# Nanobody substitutions against M949_RS01915

The target was the M949_RS01915 family surface polysaccharide biosynthesis protein from Enterobacterales.

Target sequence: MILTNKIKLALFLVTLPVMSSFASSFTKEFVRIDGVHKVRIDIQEENLGDVKNSTITASEYVKNKKIWSLVDFVNKCPLDINMALIKGSFEVKKINDSLDTVLFAYTIGCVGGLDPVAVKYFAYENGIKHSLRGEERMITPDGVIDNNIRPLPDTNLKNNILLHKYMLKNWCKASTVVWSKHILIKH

Starting nanobody (VHH), numbered sequentially like the target: QVQLVESGGGLVQAGGSLRLSCAASGYTLGIRAMGWFRQAPGKEREGVAAMIFSGGIALYADSVKGRFTISRDKGKNTVYLQMDSLKPEDTATYYCAAVELIWGGSYEYHWGQGTQVTVSS

Structure prediction before any mutation:
């Protein structure tokens, strides 16, 4: 006999989260006696709906052997995520004798309002990490926003006088952000 | 690197409204602000409105305050210019701009190709 109540088909619509990802890659090369050294910096951002993740990875290789690597990240940011290599900061330079020093700076943070983001400035020399860490100095129509904090060197940088001086010279150039009505004026 | 595509221009009567949009693509991570400039025939290009991304701060030229509103979507890739109470003097080519902070604390401007807004009397 035909069933008067048809089997109720409970259709569960499985809605997967909308995920998006974005990646940027930056490379430089230099030649030493042991071969071609390749430096790569990658930034990946994942949009997970209401929050975002971002990761920066930096490394140096020669003959497919890793000399050093750096990983940094902002996870589950519900605010404005900021993870950006500062344009023009990525260089290979001879600072100490004939050594090749890899330098780069990036902003990192999960920020709202006019809060300064962190700035991290790295140098790798003979595979040894040297760092300056601090915050953006922000100039707005209503004044300057900073914590009057000098950037902090790590132990390796304190012990490398020439590199420390070089990085400090460039710190103010890397860390200052100006937001004024001058944005409305063509330069 | 950064590509900007404007849309929403057109012909409108005085007192009318238009909504411009600008979509950014490519490498956008270093962009700190986006905004709109305009240029009428025979005049210099002038700033109209800007959105500073940190804090969502809107800046306006005095000539458009109270009539124009800049906004940004949650995806951070698109800004809008709502233009209300349009006047014939608002007739211009409107350009989207993206402002990149670069090493040394200066700006680099990236420009769209422009969209025409014509306000008839």
């Amino acid at each position: 006999m035909i069933l008067t109540n048809k089997i109720k088909l409970a259709l569960f619509l499985v809605t997967l989260p909308v995920m998006s990802s974005f990646a940027s890659s930056f490379t430089k090369e230099f030649v030493r006696i042991d071969g071609v050294h390749k430096v790569r910096i990658d930034i990946q951002e994942e949009n997970l709906g209401d929050v975002k993740n971002s990761t920066i990875t930096a490394s140096e290789y020669v003959k497919n052997k890793k000399i050093w690597s750096l990983v940094d990240f902002v996870n589950k940011c519900p605010l404005d995520i900021n993870m950006a290599l500062i344009k023009g900061s990525f260089e290979v330079k001879k600072i100490n004798d004939s050594l090749d020093t890899v330098l780069f700076a990036y902003t990192i943070g999960c920020v709202g309002g006019l809060d300064p983001v962190a700035v991290k400035y790295f140098a790798y020399e003979n595979g040894i990490k040297h760092s300056l860490r601090g915050e953006e100095r922000m100039i707005t129509p209503d004044g300057v926003i900073d914590n009057n904090i000098r950037p902090l060197p790590d132990t390796n940088l304190k012990n490398n006088i020439l590199l420390h001086k070089y990085m400090l010279k460039n710190w103010c150039k890397a860390s200052t952000v100006v937001w004024s009505k001058h944005i409305l004026i063509k330069h | 690197q950064v590509q900007l595509v404007e849309s929403g221009g057109g012909l409108v009567q005085a007192g009318g409204s238009l909504r411009l949009s600008c979509a950014a693509s490519g490498y956008t991570l270093g962009i700190r602000a986006m905004g709109w400039f305009r240029q009428a025939p025979g005049k210099e290009r002038e700033g109209v409105a800007a959105m500073i991304f940190s804090g969502g701060i809107a800046l306006y030229a005095d000539s458009v305050k109270g009539r124009f509103t800049i906004s940004r979507d949650k995806g951070k890739n698109t800004v809008y210019l709502q233009m209300d109470s349009l006047k014939p003097e608002d007739t211009a080519t409107y350009y989207c701009a993206a402002v990149e902070l670069i090493w040394g604390g200066s700006y680099e401007y990236h420009w769209g190709q422009g969209t025409q807004v014509t306000v008839s009397s």

All structures and effects on binding described here were computed, not measured.

## S54R and Y107F

The binder's Ser54 (CDR2) hydrogen-bonded to the backbone of target Gly113, while Tyr107 (CDR3) touched target Val178 and hydrogen-bonded to its backbone. With S54R and Y107F, predicted binding was much stronger, and this variant became the best design so far.

Arg54 formed a salt bridge with target Glu136, hydrogen-bonded to the backbones of Leu114 and Asp115, and lay against Pro116 and Met138. Phe107 covered target Val177 and Val178. Arginine's reach and charge plausibly suited this acidic patch, although neither substitution was tested alone.

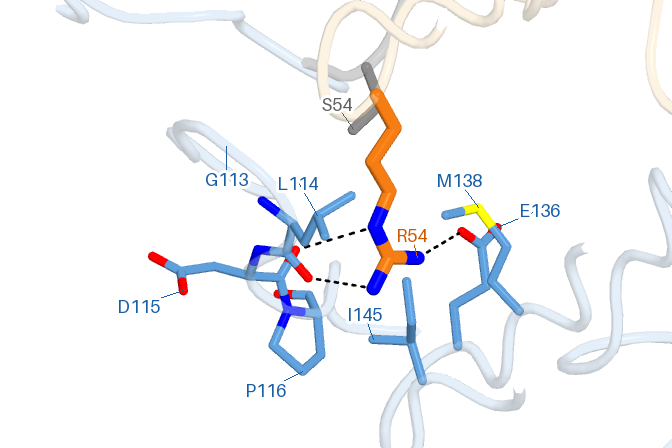
S54R near target Leu114, Asp115 and Glu136, with the old side chain gray, the new one orange and target residues blue. In every panel, a dashed line is a polar contact in that particular model; the text goes by what most predictions agree on, which may be fewer bonds.

## R32V, E100Q and E108S

These substitutions replaced charged binder residues: Arg32 (CDR1), which paired with target Glu136, and Glu100 and Glu108 (CDR3), which both paired with target Lys87. The variant ranked far worse and was dropped.

No reliable binding pose emerged. Neutral side chains cannot form salt bridges, which probably mattered, but the contribution of each position remained unknown.

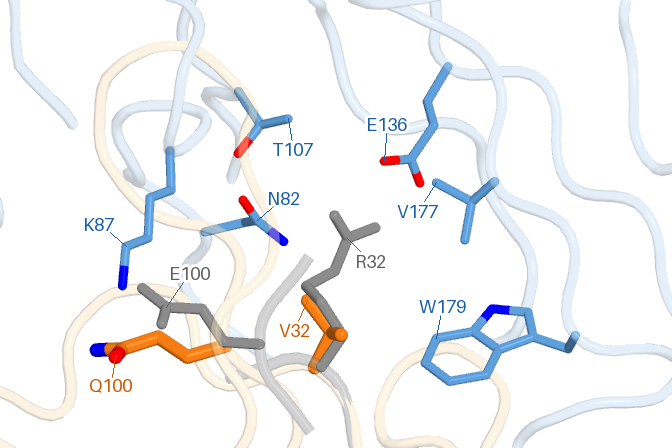
R32V and E100Q overlaid on the earlier design's pose, near target Lys87 and Glu136.

## I102L

The binder's Ile102 (CDR3) rested against target Lys87. Swapping it for its isomer leucine was expected to reduce affinity, so isoleucine stayed.

Leu102 still touched Lys87. Elsewhere, binder Arg54 gained contact with target Val117, and binder Tyr109 lost a hydrogen bond to the backbone of target His182. These small shifts did not clearly explain the result.

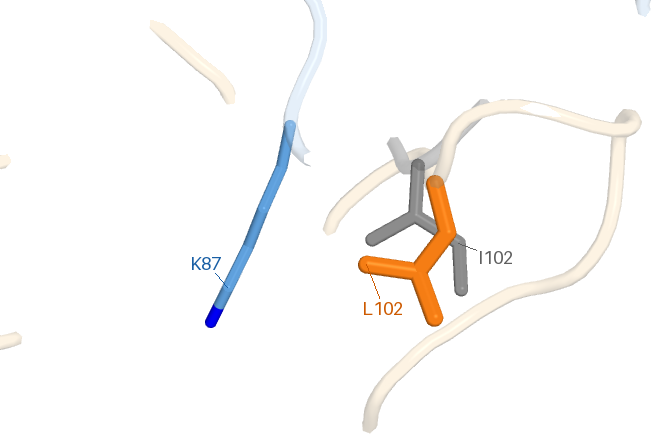
I102L beside target Lys87.

## G55S and Y109I

Binder Gly55 (CDR2) made a backbone-to-backbone hydrogen bond with target Gly113, and Tyr109 (CDR3) hydrogen-bonded to the backbones of target His182 and Ile183. Predicted binding was greatly reduced by G55S with Y109I, and neither was kept.

The binder could not be placed with confidence. Isoleucine lacks tyrosine's hydroxyl, and serine may have restricted a backbone shape that glycine allowed. Either could have been responsible.

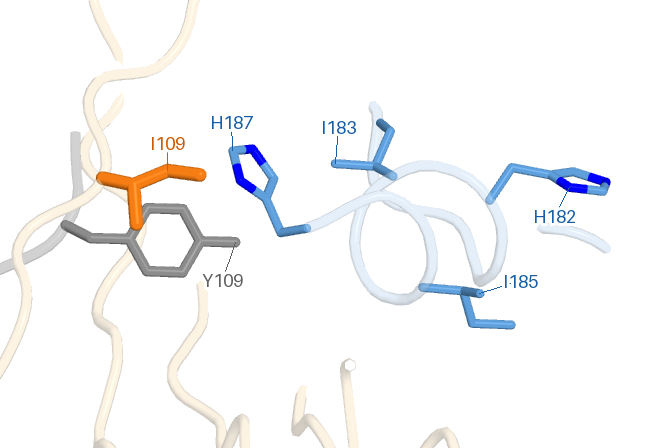
Y109I near target His182, Ile183 and His187.

## Y27Q, G55D and E108D

In CDR1, the binder's Tyr27 lay against target Ser24 and Phe26. It was replaced together with Gly55, the partner of target Gly113, and Glu108, the partner of target Lys87. The modelled interaction got much weaker, and the variant was discarded.

There was no dependable pose to inspect. A shorter acid at 108 might have fallen short of Lys87, and aspartate at 55 put negative charge near an acidic target loop, but these effects could not be separated.

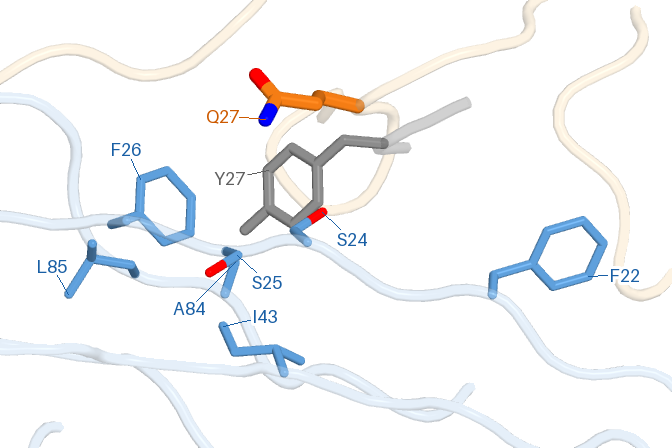
Y27Q near target Phe22, Ser24 and Phe26.

## G55N, F107L and Y109W

This variant changed binder Gly55, bonded to target Gly113; Phe107, resting on target Val177 and Val178; and Tyr109, bonded to the target's His182 and Ile183 backbones. It ranked far below the best design so far and was not carried forward.

Its pose was uncertain. Leucine offered less surface than phenylalanine, tryptophan could not reproduce tyrosine's hydroxyl geometry, and asparagine may have strained CDR2.

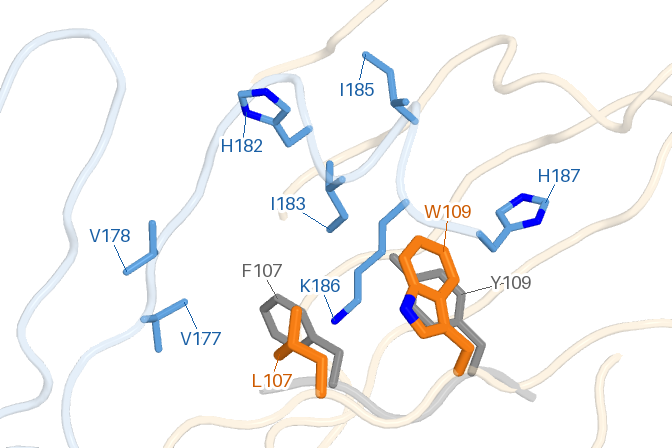
Y109W and F107L near target Val177, Val178, His182 and Ile183.

## W103E

The binder's Trp103 (CDR3) sat among target Ile86, Gly88, Ser89, Ala105, Tyr121, Asn170 and Ala174, with a backbone hydrogen bond to Lys87. W103E was expected to reduce affinity sharply, and tryptophan was retained.

This substitution alone left no credible pose. Glutamate probably could neither fill the largely uncharged pocket nor tolerate burial there, suggesting that the indole ring was an anchor.

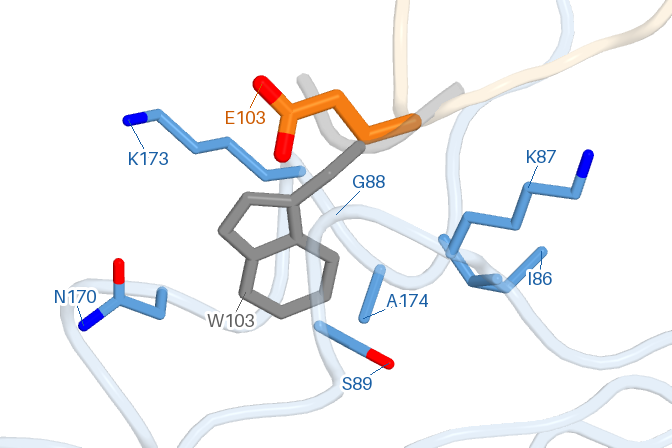
W103E among target Ile86, Gly88, Ser89, Asn170 and Ala174.

## L29R and G55N

Binder Leu29 (CDR1) contacted target Phe22, Ile43 and Ala84, while Gly55 held its backbone bond to target Gly113. Predicted binding was far weaker with L29R and G55N, so both were rejected.

The prediction did not settle on a pose. Arginine would be a poor match for that hydrophobic patch, but the change at Gly55 could also have accounted for the loss.

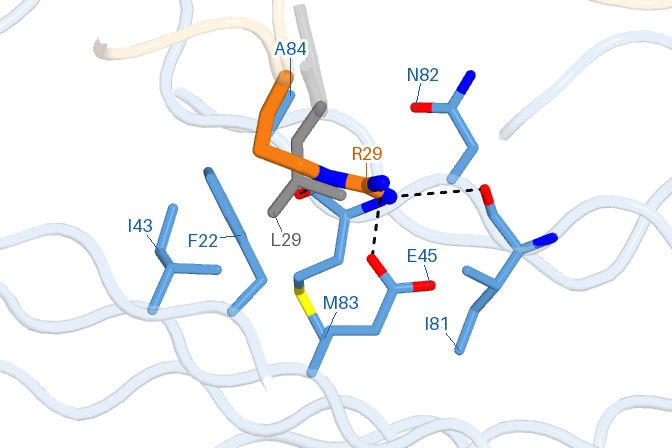
L29R near target Phe22, Ile43 and Ala84.

## Y27E

Here glutamate alone replaced binder Tyr27, whose ring lay on target Ser24 and Phe26. The variant ranked much worse and was set aside.

No trustworthy pose was found. Lost ring contacts, the added negative charge or both might have been the cause.

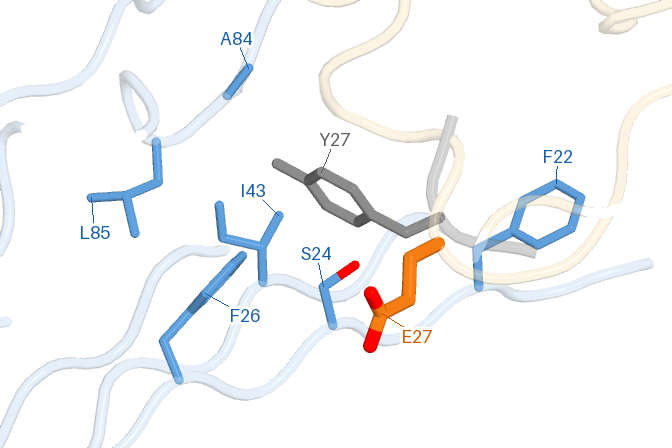
Y27E near target Ser24, Phe26 and Ile43.

## Y27K

The same binder tyrosine, beside target Ser24 and Phe26, was next changed to lysine. Predicted binding was improved, and Y27K joined S54R and Y107F in the best design so far.

Lys27 only grazed target Phe22, Ala23 and Ser24. Binder Leu101 gained contact with target Trp179, and binder Phe107 with target Ile183, while the binder's Leu29 lost target Phe22 and Ala84 and its Tyr109 lost the His182 bond. The ring was evidently dispensable, so the contrast with glutamate suggested a charge preference, although no salt bridge appeared to explain it.

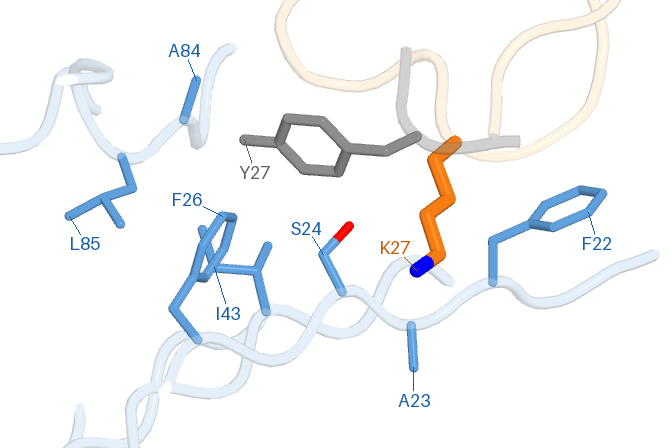
Y27K near target Phe22, Ala23 and Ser24.

## F53W

The binder's Phe53 (CDR2) made only marginal contact with target Asp80. With tryptophan there, the modelled interaction got weaker, and phenylalanine was kept.

Trp53 hardly reached Asp80 either, and binder Phe107 lost contact with target Ile183. The larger ring apparently added nothing useful and may have shifted neighboring loops.

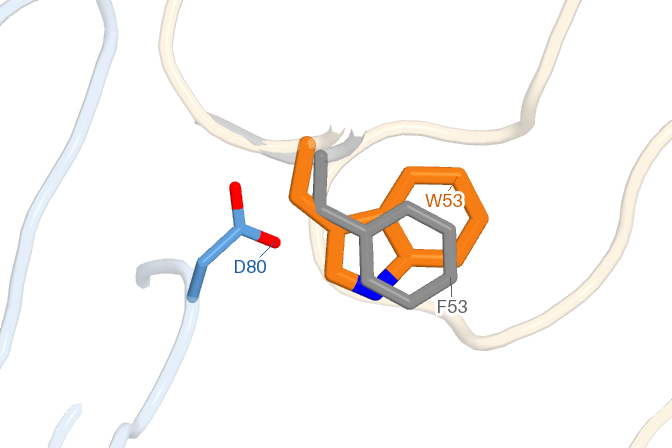
F53W beside target Asp80.

## G55A and L101H

Binder Gly55 was bonded to the backbone of target Gly113, and Leu101 (CDR3) lay on target Val177 and Trp179. Together, G55A and L101H were expected to reduce affinity and were not adopted.

Ala55 preserved the backbone bond and touched target Leu114, while His101 kept Val177 but lost Trp179. New contacts elsewhere, from binder Thr28, Leu29 and Ile57 to target Glu45, Met83 and Thr140 respectively, did not compensate. Polar histidine may have suited the hydrophobic strand less well, though alanine could have contributed.

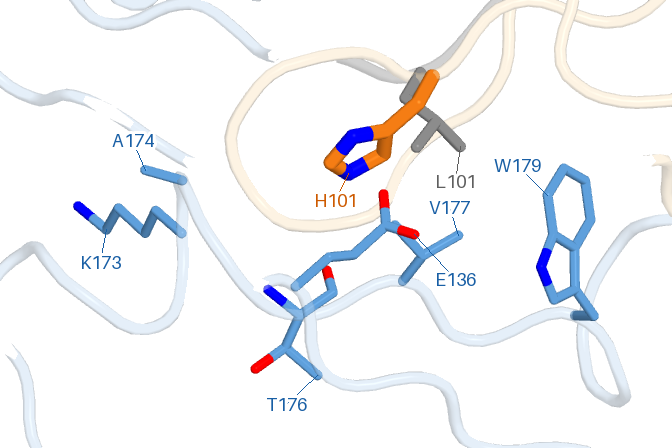
L101H near target Val177 and Trp179.

## F53Y and L59N

Both substitutions fell in the binder's CDR2, where Phe53 brushed target Asp80 and Leu59 contacted target Pro141. Predicted binding dropped steeply, leaving the best design so far unchanged.

The complex could not be modelled reliably. Asparagine would weaken a nonpolar contact with proline, a plausible cause, but an effect of the added tyrosine hydroxyl could not be excluded.

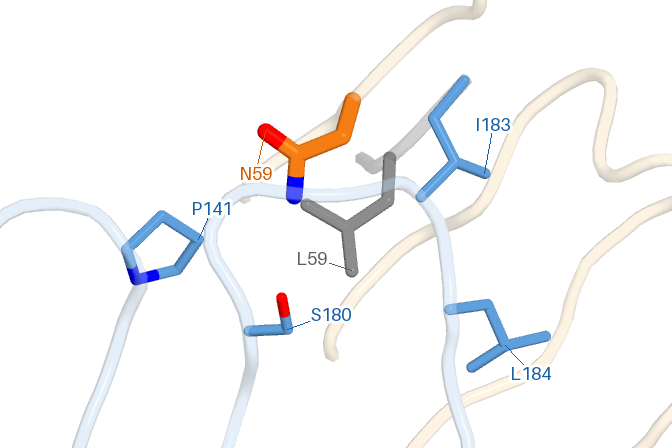
L59N near target Pro141, Ser180 and Ile183.

## G30E, I52V and G55S

Binder Gly30 (CDR1) lightly touched target Ala84, Ile52 (CDR2) leaned on target Trp179, and Gly55 bonded to target Gly113. The variant carrying all three substitutions ranked far worse and was dropped.

It gave no convincing pose. Replacing the glycines may have constrained both loops, and valine offered less surface to Trp179. Every variant that changed Gly55 had ranked worse, but each had also carried other substitutions.

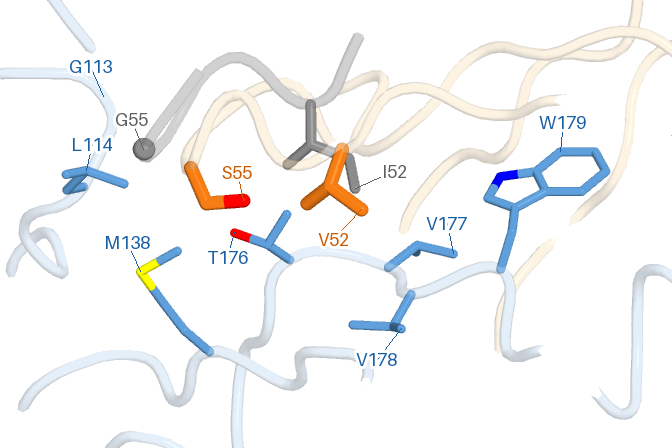
G55S and I52V near target Gly113, Leu114 and Trp179.

## V99I, L101V and I102L

In the binder's CDR3, Val99 contacted target Trp179 and Ile183, Leu101 contacted target Val177 and Trp179, and Ile102 by now only skimmed target Ile86 and Lys87. These conservative substitutions were expected to enhance affinity, and all were kept.

Ile99 touched its partners only lightly, Val101 kept both of its own, and Leu102 settled against Lys87. In CDR2, binder Ile57 gained target Thr140, and binder Leu59 gained target Ser180 and Ile183. A subtle reseating of the loops may have helped. I102L alone had ranked worse in an earlier background, so its effect may have depended on its neighbors.

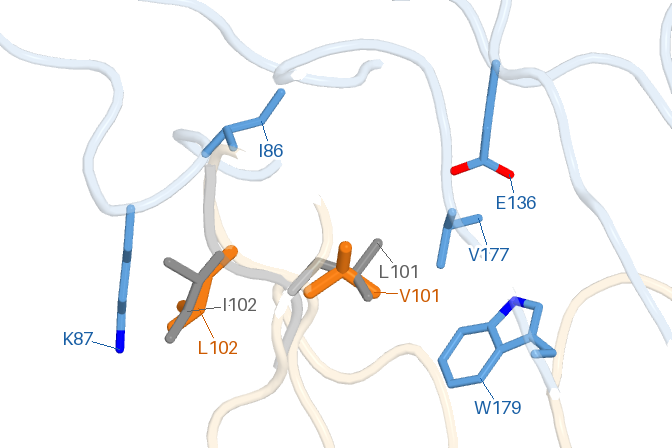
L101V and I102L near target Lys87, Val177 and Trp179.

## Final design

The best design overall carried Y27K, S54R, V99I, L101V, I102L and Y107F. It ranked far better than the starting nanobody, and its interface was predicted with confidence.

Final sequence: QVQLVESGGGLVQAGGSLRLSCAASGKTLGIRAMGWFRQAPGKEREGVAAMIFRGGIALYADSVKGRFTISRDKGKNTVYLQMDSLKPEDTATYYCAAIEVLWGGSFEYHWGQGTQVTVSS

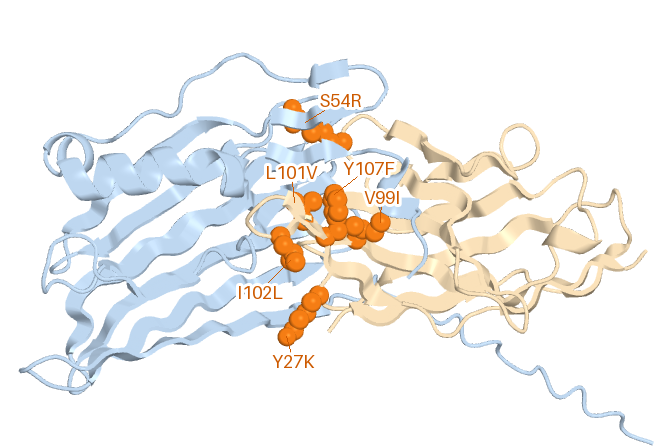
The final complex, with the target pale blue, the binder pale orange and side chains that differ from the start as orange spheres.

## What the predictions favored

The predictions favored tryptophan at binder position 103, in the pocket lined by target Ile86, Tyr121 and Ala174. They also favored hydrophobic binder side chains over the target's Val177, Trp179 and Ile183: aliphatic ones at 52, 59 and 101, and phenylalanine at 107. Binder Leu29 covered a separate patch, finally including target Ile81 and Met83.

Charge pairing surrounded this core, with binder Arg32 and Arg54 facing target Glu136, and binder Glu100 and Glu108 facing target Lys87. Binder Gly55 and Tyr109 supplied hydrogen bonds to the target backbone. At binder position 27, lysine was preferred to tyrosine.

The clearest substitutions to avoid, each tested alone, were glutamate at binder position 103 or 27 and, less severely, tryptophan at 53. Replacing Gly55 or Tyr109, neutralizing the salt bridges, and putting polar residues at 29, 59 or 101 were also disfavored, though only in combination with other changes.